# Nanobody variants against ribosomal protein bS6

The target is small ribosomal subunit protein bS6 from Azobacteroides pseudotrichonymphae genomovar. CFP2.

Target sequence: MNNYEAVFILTPVLSDEQVKETVNKFKDILIAEEAEIINEENWGLRKLSYPIQRKTTGFYFLLEFKSDSTIISKLETQFRRDEKVLRFLTFRQNKVFMEYALKRRNKLKETK

Starting nanobody, numbered sequentially: DVQLVESGGGLVQPGGSLRLSCAASGGTSIIFLMGWFRQAPGKEREFIGAIIVAVGRTYYAVSEKGRFTISRDNSKNTLYLQMNSLRPEDTAVYYCAAKDYGGSLSTVDGYDYWGQGTLVTVSS

Folding the sequences together gives this model.
């Protein structure tokens, strides 16, 4: 079991409901593969450094989760197959990064 | 085509610091991620860290243990690697890389564009 982070960008031509449905789809894929979702962050609509598929903005999302490493290839396959996903990446968090991520999550909860 | 040119390598004493630069230029290819790798003699290319260009989120390999910092100057289209507390085992050719497609950010296979490398030598 390892800690992972996934960042993905959705096309800006989605309603708020379509964004929620798409994010929930990927969360459901993780849960079905027995991942534990630790954190979800909506980074909002952001300008892209370069156009992707003629889009200049996109919705950025972060998921932090704990899972077996075999889930990662499955998640990435689902990202690639979904036309709403412009870009994505995955990262296995190391011990130092996990401490930073925990501190960041706790700070965000305190400011609510 | 995207071109990446590293600079700033050289000879430095143990405990010293060095800042590498990677200038990106060229076509209209989309760059999502930029990263730094290194290759010591006789070893495979090793991931150092990466940055998501649009938002500035950075990622680091455990092996650097907080001694390295990645940053980017958006106005100059330049990626930086600040290396502190250098040790002889940091001697390597350092490569800048970029990718416009998703996947794992820590593997060589995931990067589409590579610079020529800049040599860093750490010795007394």
């Amino acid at each position: 079991m390892n800690n992972y982070e996934a960042v993905f960008i959705l096309t800006p031509v989605l309603s708020d409901e379509q964004v929620k449905e798409t994010v929930n789809k990927f969360k459901d894929i993780l849960i079905a593969e027995e991942a534990e979702i630790i954190n979800e962050e909506n980074w909002g609509l952001r300008k892209l450094s370069y156009p992707i598929q003629r889009k200049t903005t996109g919705f950025y999302f972060l998921l932090e989760f704990k899972s077996d490493s075999t889930i990662i290839s499955k998640l990435e396959t689902q990202f690639r197959r979904d036309e709403k996903v412009l870009r994505f990446l995955t990262f296995r968090q190391n011990k130092v990064f996990m401490e930073y991520a925990l501190k960041r999550r706790n700070k965000l909860k305190e400011t609510k | 085509d995207v071109q990446l040119v590293e600079s700033g390598g050289g000879l430095v004493q143990p405990g010293g610091s060095l800042r590498l630069s990677c200038a990106a230029s060229g076509g209209t290819s989309i760059i999502f991620l930029m990263g730094w790798f290194r290759q010591a003699p006789g070893k495979e290319r090793e991931f150092i860290g990466a940055i998501i260009v649009a938002v500035g989120r950075t990622y680091y390999a455990v092996s650097e243990k907080g001694r390295f910092t990645i940053s980017r100057d958006n106005s100059k289209n330049t990626l930086y690697l600040q290396m502190n507390s250098l040790r002889p085992e940091d001697t390597a050719v350092y490569y800048c890389a970029a990718k416009d497609y998703g996947g794992s950010l820590s593997t060589v296979d995931g990067y589409d564009y590579w610079g020529q490398g800049t040599l860093v030598t750490v010795s007394s």

Every structure and binding outcome here comes from computational prediction, and none has been measured.

## Design 1: F32V

In the starting nanobody, our first reference, CDR1's Phe32 rests against target Ile9, Arg87, Phe88 and Leu89. Against it, the F32V variant loses on predicted affinity. No reliable pose emerges, but valine is probably too short to cover this largely hydrophobic patch.

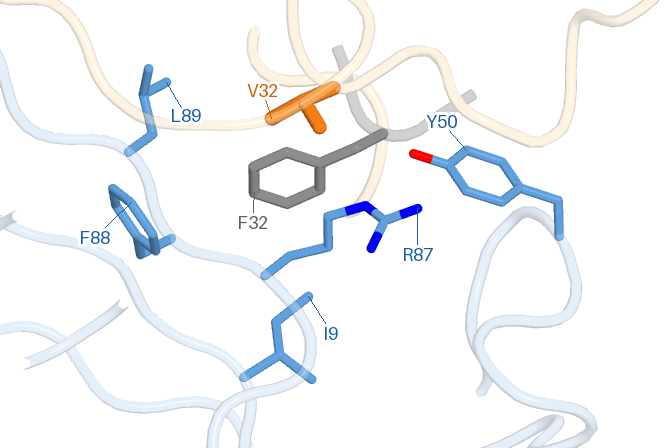
F32V beside target Ile9, Arg87, Phe88 and Leu89, with the old side chain gray, the new one orange and target residues blue. Each close-up shows one of several predicted models, with close polar atoms joined by dashes; the text counts only contacts that most of the models share.

## Design 2: L105F

Leu105 in CDR3 contacts target Leu89 and Phe91 and pairs its backbone with Thr90. If L105F is tested, it should come out behind the reference. Its placement is uncertain; the larger ring may not fit beside that backbone pairing.

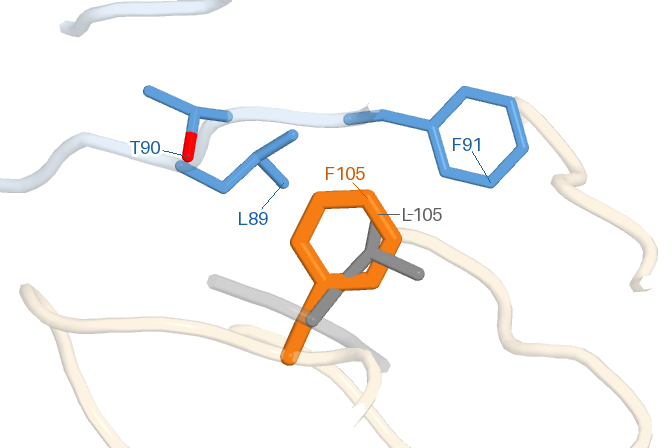
L105F laid onto the reference pose, with target Leu89, Thr90 and Phe91.

## Design 3: A54Y

Ala54 in CDR2 touches target Tyr60. Variant A54Y is modelled as a weaker binder. It does not dock convincingly, perhaps because there is too little room for tyrosine.

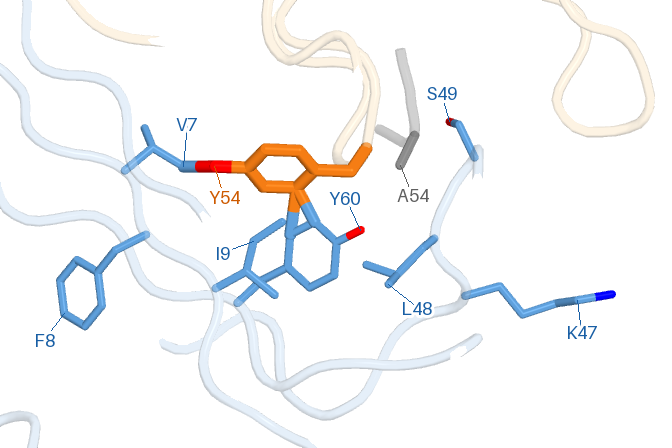
A54Y with target Leu48, Ser49 and Tyr60.

## Design 4: D100R

Asp100 in CDR3 hydrogen-bonds to target Arg87 through its backbone. Introduced into the reference, D100R produces no net change in predicted binding and is not kept. The backbone bond survives, which may explain why reversing the charge is tolerated.

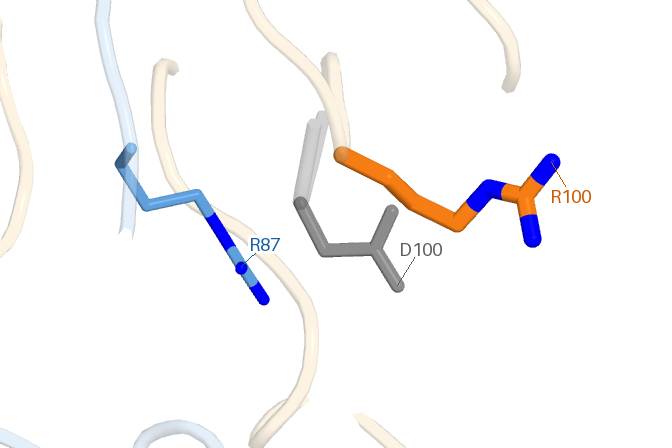
D100R beside target Arg87.

## Design 5: R57Y/G102P

Arg57 in CDR2 forms a salt bridge with target Glu5 and leans on Trp43, though close to the target's like-charged Arg104. Gly102 in CDR3 grazes target Phe88. The pair loses to the reference on predicted affinity. With no dependable pose, both the lost salt bridge and proline's backbone restriction are possible causes.

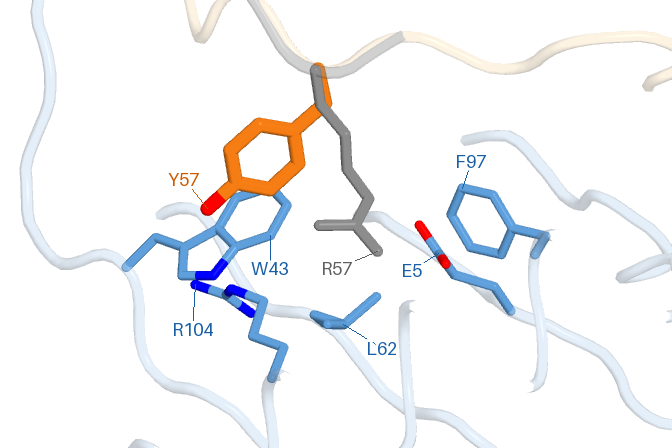
R57Y laid onto the reference pose, with target Glu5, Trp43 and Arg104.

## Design 6: R57Y

Here only binder Arg57, the partner of target Glu5 and Trp43, is replaced. If tested, R57Y should trail the reference, so the loss does not require proline. The pose is unresolved, but the salt bridge plausibly outweighs any repulsion from target Arg104.

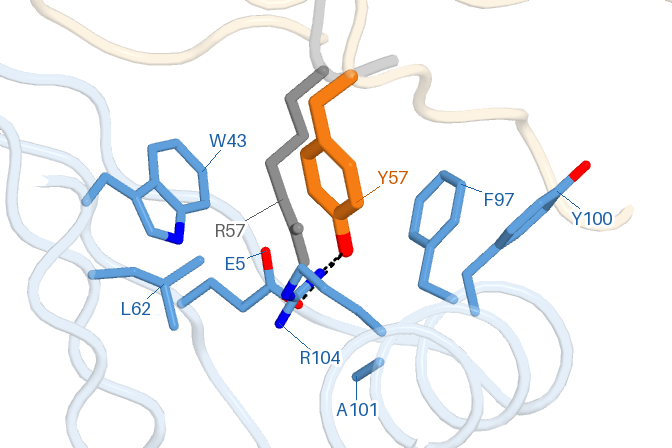
R57Y with target Glu5, Trp43, Phe97 and Arg104.

## Design 7: S29F

Ser29 in CDR1 only brushes Tyr50, in a target loop. Variant S29F is predicted to be a greatly improved binder and becomes the reference. Phe29 packs against Tyr50, probably burying aromatic surface that serine cannot cover. Elsewhere, binder Ile30 gains contact with target Ser49, and binder Asp100 forms a salt bridge with target Arg87.

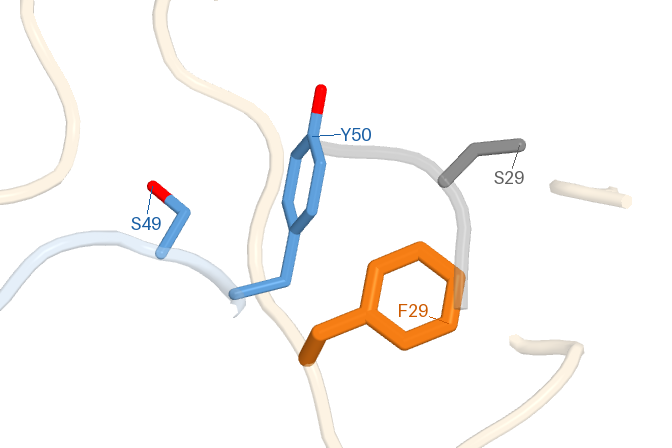
S29F with target Ser49 and Tyr50, the old binder laid onto the new pose.

## Design 8: F29T/Y59L

Binder Phe29 sits against target Tyr50, while Tyr59 in CDR2 hydrogen-bonds to target Glu5 and contacts Phe91 and Phe97. Together, the replacements produce a large loss in predicted binding. No trustworthy pose results. Removing both rings and the tyrosine hydroxyl probably weakens two separate patches, but their shares are unknown.

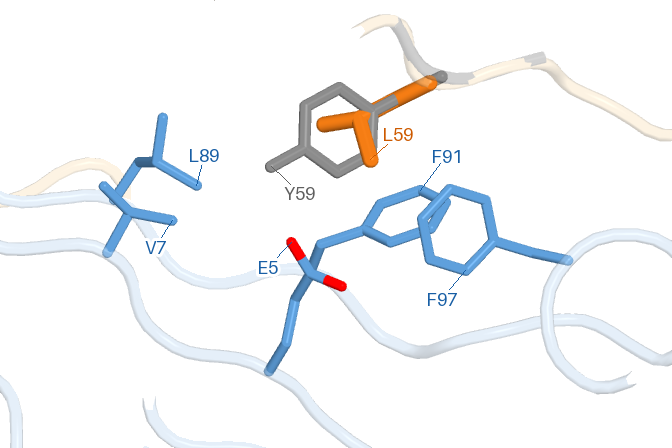
Y59L laid onto the reference pose, with target Glu5, Phe91 and Phe97.

## Design 9: D100A/Y101L

Binder Asp100 holds target Arg87 by a salt bridge and a backbone bond, and binder Tyr101 lies against target Arg80, Arg87 and Phe88. Against the reference, this variant loses on computed affinity. Ala100 keeps only the backbone bond, and Leu101 hardly reaches Phe88. Either the lost charge pair or the thinner packing could be responsible.

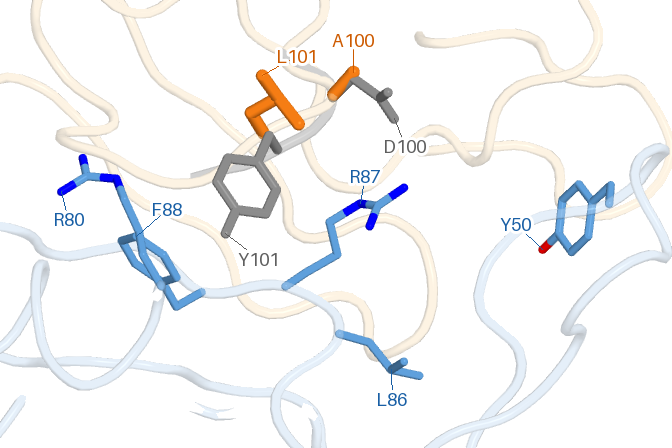
D100A and Y101L with target Arg80, Arg87 and Phe88.

## Design 10: G103M

Gly103 in CDR3 pairs with the backbone of target strand residues Phe88 and Thr90. If tested, G103M should come out far behind the reference. The model finds no convincing pose, and such close backbone pairing likely leaves little space for a side chain.

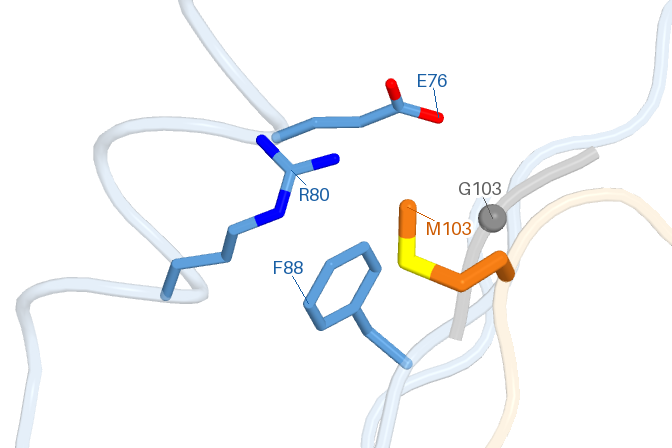
G103M with target Glu76, Arg80 and Phe88.

## Design 11: I30S/K99I

Ile30 in CDR1 touches target Ser49, while Lys99 in CDR3 has no consistent partner. Variant I30S/K99I is modelled as an improved binder, and both replacements carry forward. Ser30 hydrogen-bonds to target Arg87, Ile99 meets target Leu89, and binder Ser106 gains contact with target Phe91. The new polar bond and the hydrophobic packing may both help, but neither is isolated.

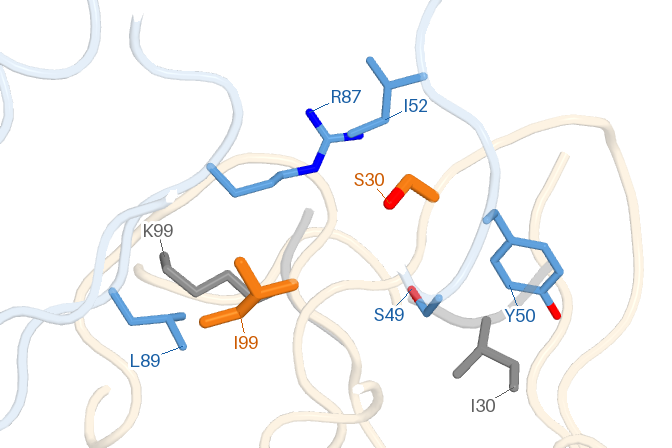
I30S and K99I with target Ser49, Arg87 and Leu89, the old binder laid onto the new pose.

## Design 12: S30L/G103R

Binder Ser30 bonds to target Arg87, and binder Gly103 to target Phe88 and Thr90. Introduced into the reference, S30L/G103R produces a large predicted loss in binding. The pose shifts: Leu30's backbone bonds to target Ser49, Arg103 scarcely meets Thr90, and binder Leu33 and Ile52 leave target Leu89. Arginine's bulk plausibly forces the paired backbones apart.

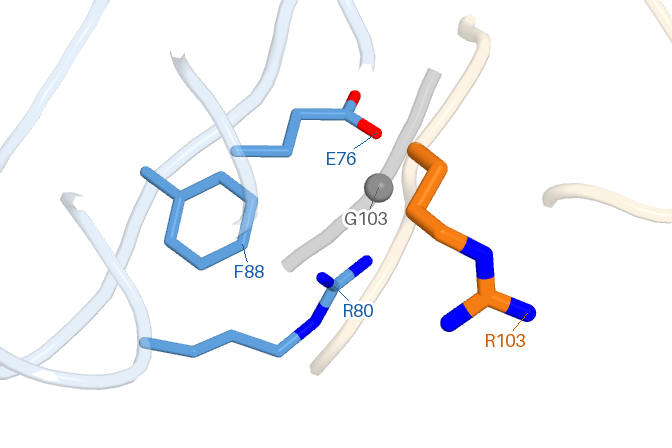
G103R with target Glu76, Arg80 and Phe88.

## Design 13: I31L/G103A

Ile31 in CDR1 contacts target Tyr50 and makes a backbone bond to Ser49, while binder Gly103 pairs with the target strand. This variant loses to the reference on modelled affinity. Ala103 preserves the pairing, but Leu31 only skims Ser49 and Tyr50. Looser contact with that loop may explain the loss, although alanine could also carry a cost.

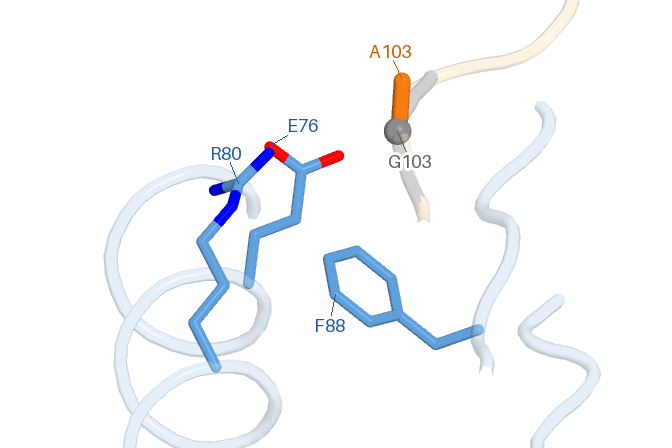
G103A with target Glu76, Arg80 and Phe88.

## Design 14: S30G/S106R

Binder Ser30 bonds to target Arg87, and Ser106 in CDR3 touches target Phe91. If tested, the pair should fall behind the reference. Gly30 loses the bond, and Arg106 keeps Phe91 but meets the target's positive Arg92. Despite new contacts elsewhere, binder Leu33 and Ile99 leave target Leu89. Repulsion and lost contacts may both contribute.

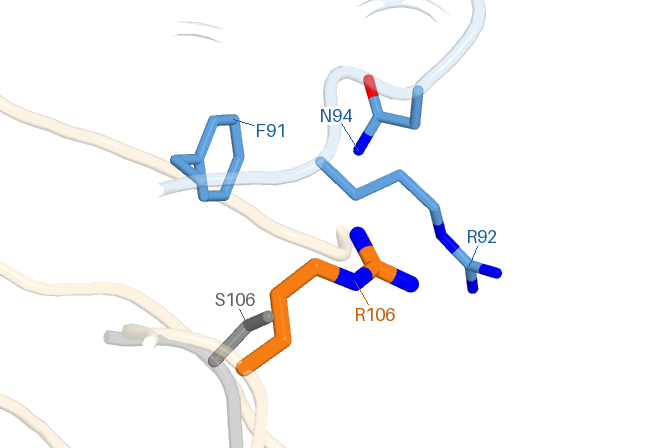
S106R with target Phe91, Arg92 and Asn94.

## Design 15: Y101D/S106N

Binder Tyr101 now contacts target Arg80, Leu86, Arg87 and Phe88 and bonds to the backbones of Val85 and Phe88. Binder Ser106 touches target Phe91. Variant Y101D/S106N is predicted to be a badly compromised binder. Asp101 keeps the Phe88 bond and gains a salt bridge with Arg87, while Asn106 adds a bond to target Arg92's backbone. These gains apparently cannot offset losing the ring or placing a charge in its space.

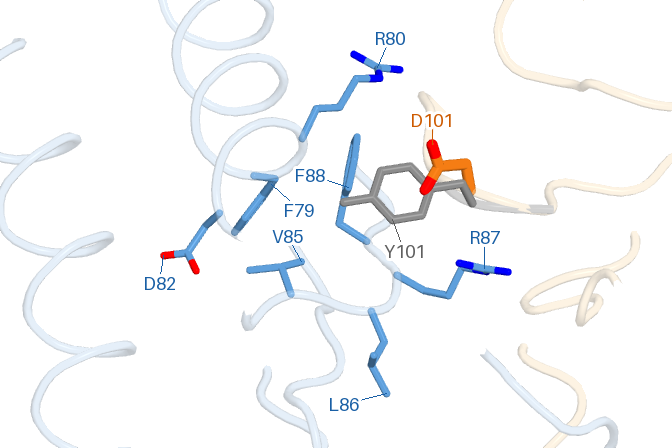
Y101D with target Arg80, Val85, Arg87 and Phe88.

## Design 16: A54D/Y101T

Binder Ala54 now rests on target Leu48 and Ser49, and binder Tyr101 on target Arg80 and Leu86 through Phe88. A54D/Y101T produces a gain in predicted binding and becomes the reference.

Asp54 retains the packing and hydrogen-bonds to both the side chain and backbone of Ser49, while binder Ile31 loses its bond there. Thr101 keeps only the backbone pairing with Phe88. Binder Phe29 and Arg72 gain contacts with target Tyr50. A better grip on the target loop may outweigh the missing ring, though neither replacement is tried alone.

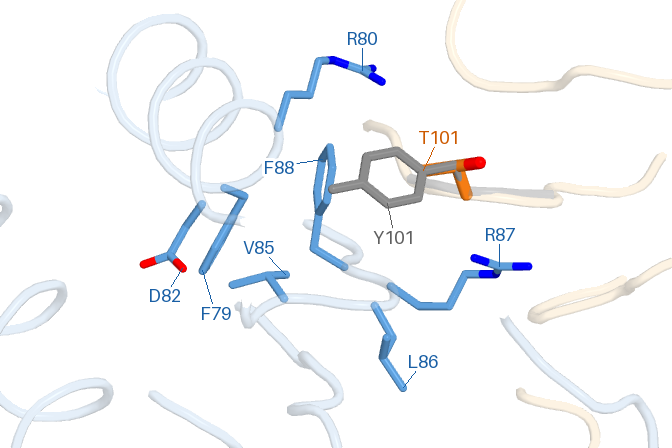
Y101T with target Arg80, Val85, Arg87 and Phe88.

## Design 17: T58V/S104K

Thr58 in CDR2 grazes target Phe97, and Ser104 in CDR3 bonds through its backbone to target Glu76. Against the reference, the variant loses on predicted affinity. Val58 stays peripheral, while Lys104 adds a salt bridge with Glu76 and contact with target Ile72. Binder Arg72 loses its bond to target Tyr50, but the contacts do not clearly explain the result.

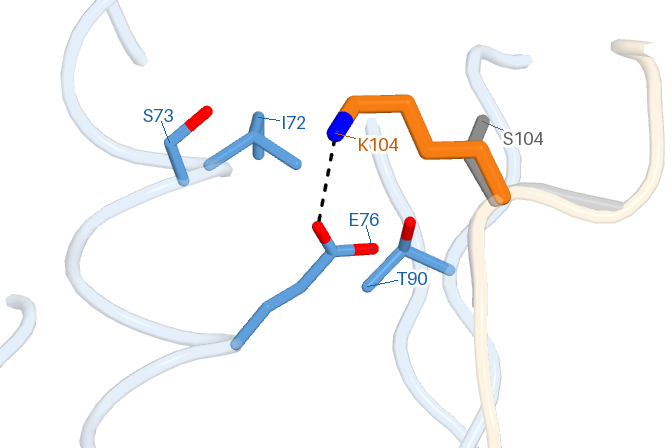
S104K with target Ile72, Glu76 and Thr90.

## Design 18: V53L

Val53 in CDR2 makes only glancing contact with target Ser49 and Tyr50. If tested, V53L should come out about level with the reference, which stays unchanged. Leu53 remains just as marginal. Binder Arg72's bond disappears here too, suggesting it matters little.

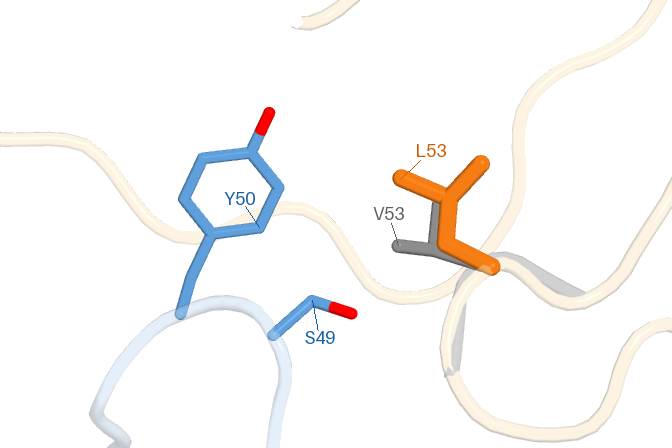
V53L with target Ser49 and Tyr50.

## Design 19: D100W/G103E

Binder Asp100 pairs with target Arg87, and binder Gly103 with target Phe88 and Thr90. The replacements produce a large loss in computed binding. Trp100 keeps its backbone bond without the salt bridge, Glu103 loses the strand pairing, and binder Thr101 and Ser104 lose their backbone bonds too. Crowding at position 103 probably lifts this stretch of CDR3 away.

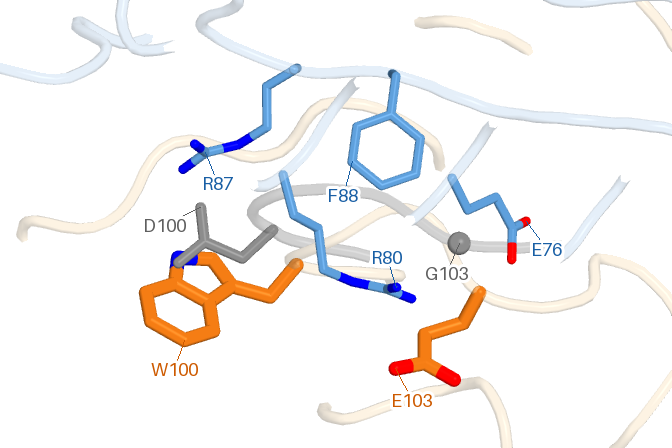
D100W and G103E with target Glu76, Arg80, Arg87 and Phe88.

## What this target wants from a binder

The best design is design 16, carrying S29F/I30S/A54D/K99I/Y101T, and it is predicted to bind far better than the start.

Its sequence: DVQLVESGGGLVQPGGSLRLSCAASGGTFSIFLMGWFRQAPGKEREFIGAIIVDVGRTYYAVSEKGRFTISRDNSKNTLYLQMNSLRPEDTAVYYCAAIDTGGSLSTVDGYDYWGQGTLVTVSS

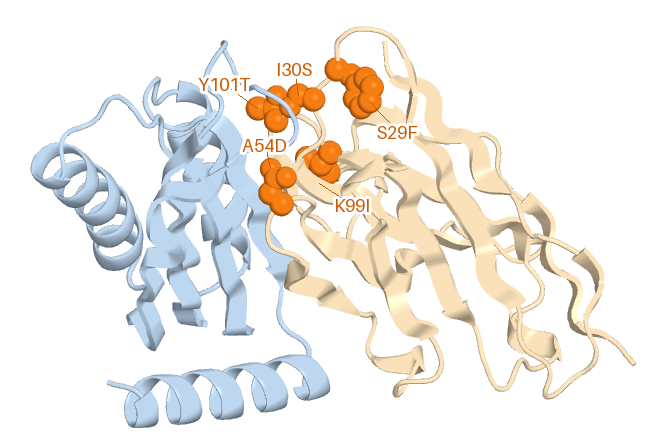
The final complex, with the target pale blue, the binder pale orange and side chains that differ from the start as orange spheres.

The predictions favor a CDR3 whose backbone pairs with target Phe88 and Thr90 through binder positions 101, 103 and 105. Glycine is preferred at 103, since every variant with a side chain there ranks lower, although only methionine is tried alone. Position 101 can do without a ring, at least as threonine alongside Asp54.

Around target Leu89, they favor fitted hydrophobic side chains: binder Phe32, Leu105 and possibly Ile99. The target's Ser49 and Tyr50 loop suits an aromatic at binder position 29, the clearest single gain, and apparently a compact hydrogen-bond acceptor at 54. Binder Arg57 and Tyr59 complement target Glu5, while binder Ser30 offers target Arg87 a polar partner.

The predictions disfavor shrinking binder Phe32, placing aromatic rings at 54, 57 or 105, and adding bulk at 103. Less certainly, because the evidence comes from paired replacements, they also disfavor negative charge at 101 and positive charge at 106.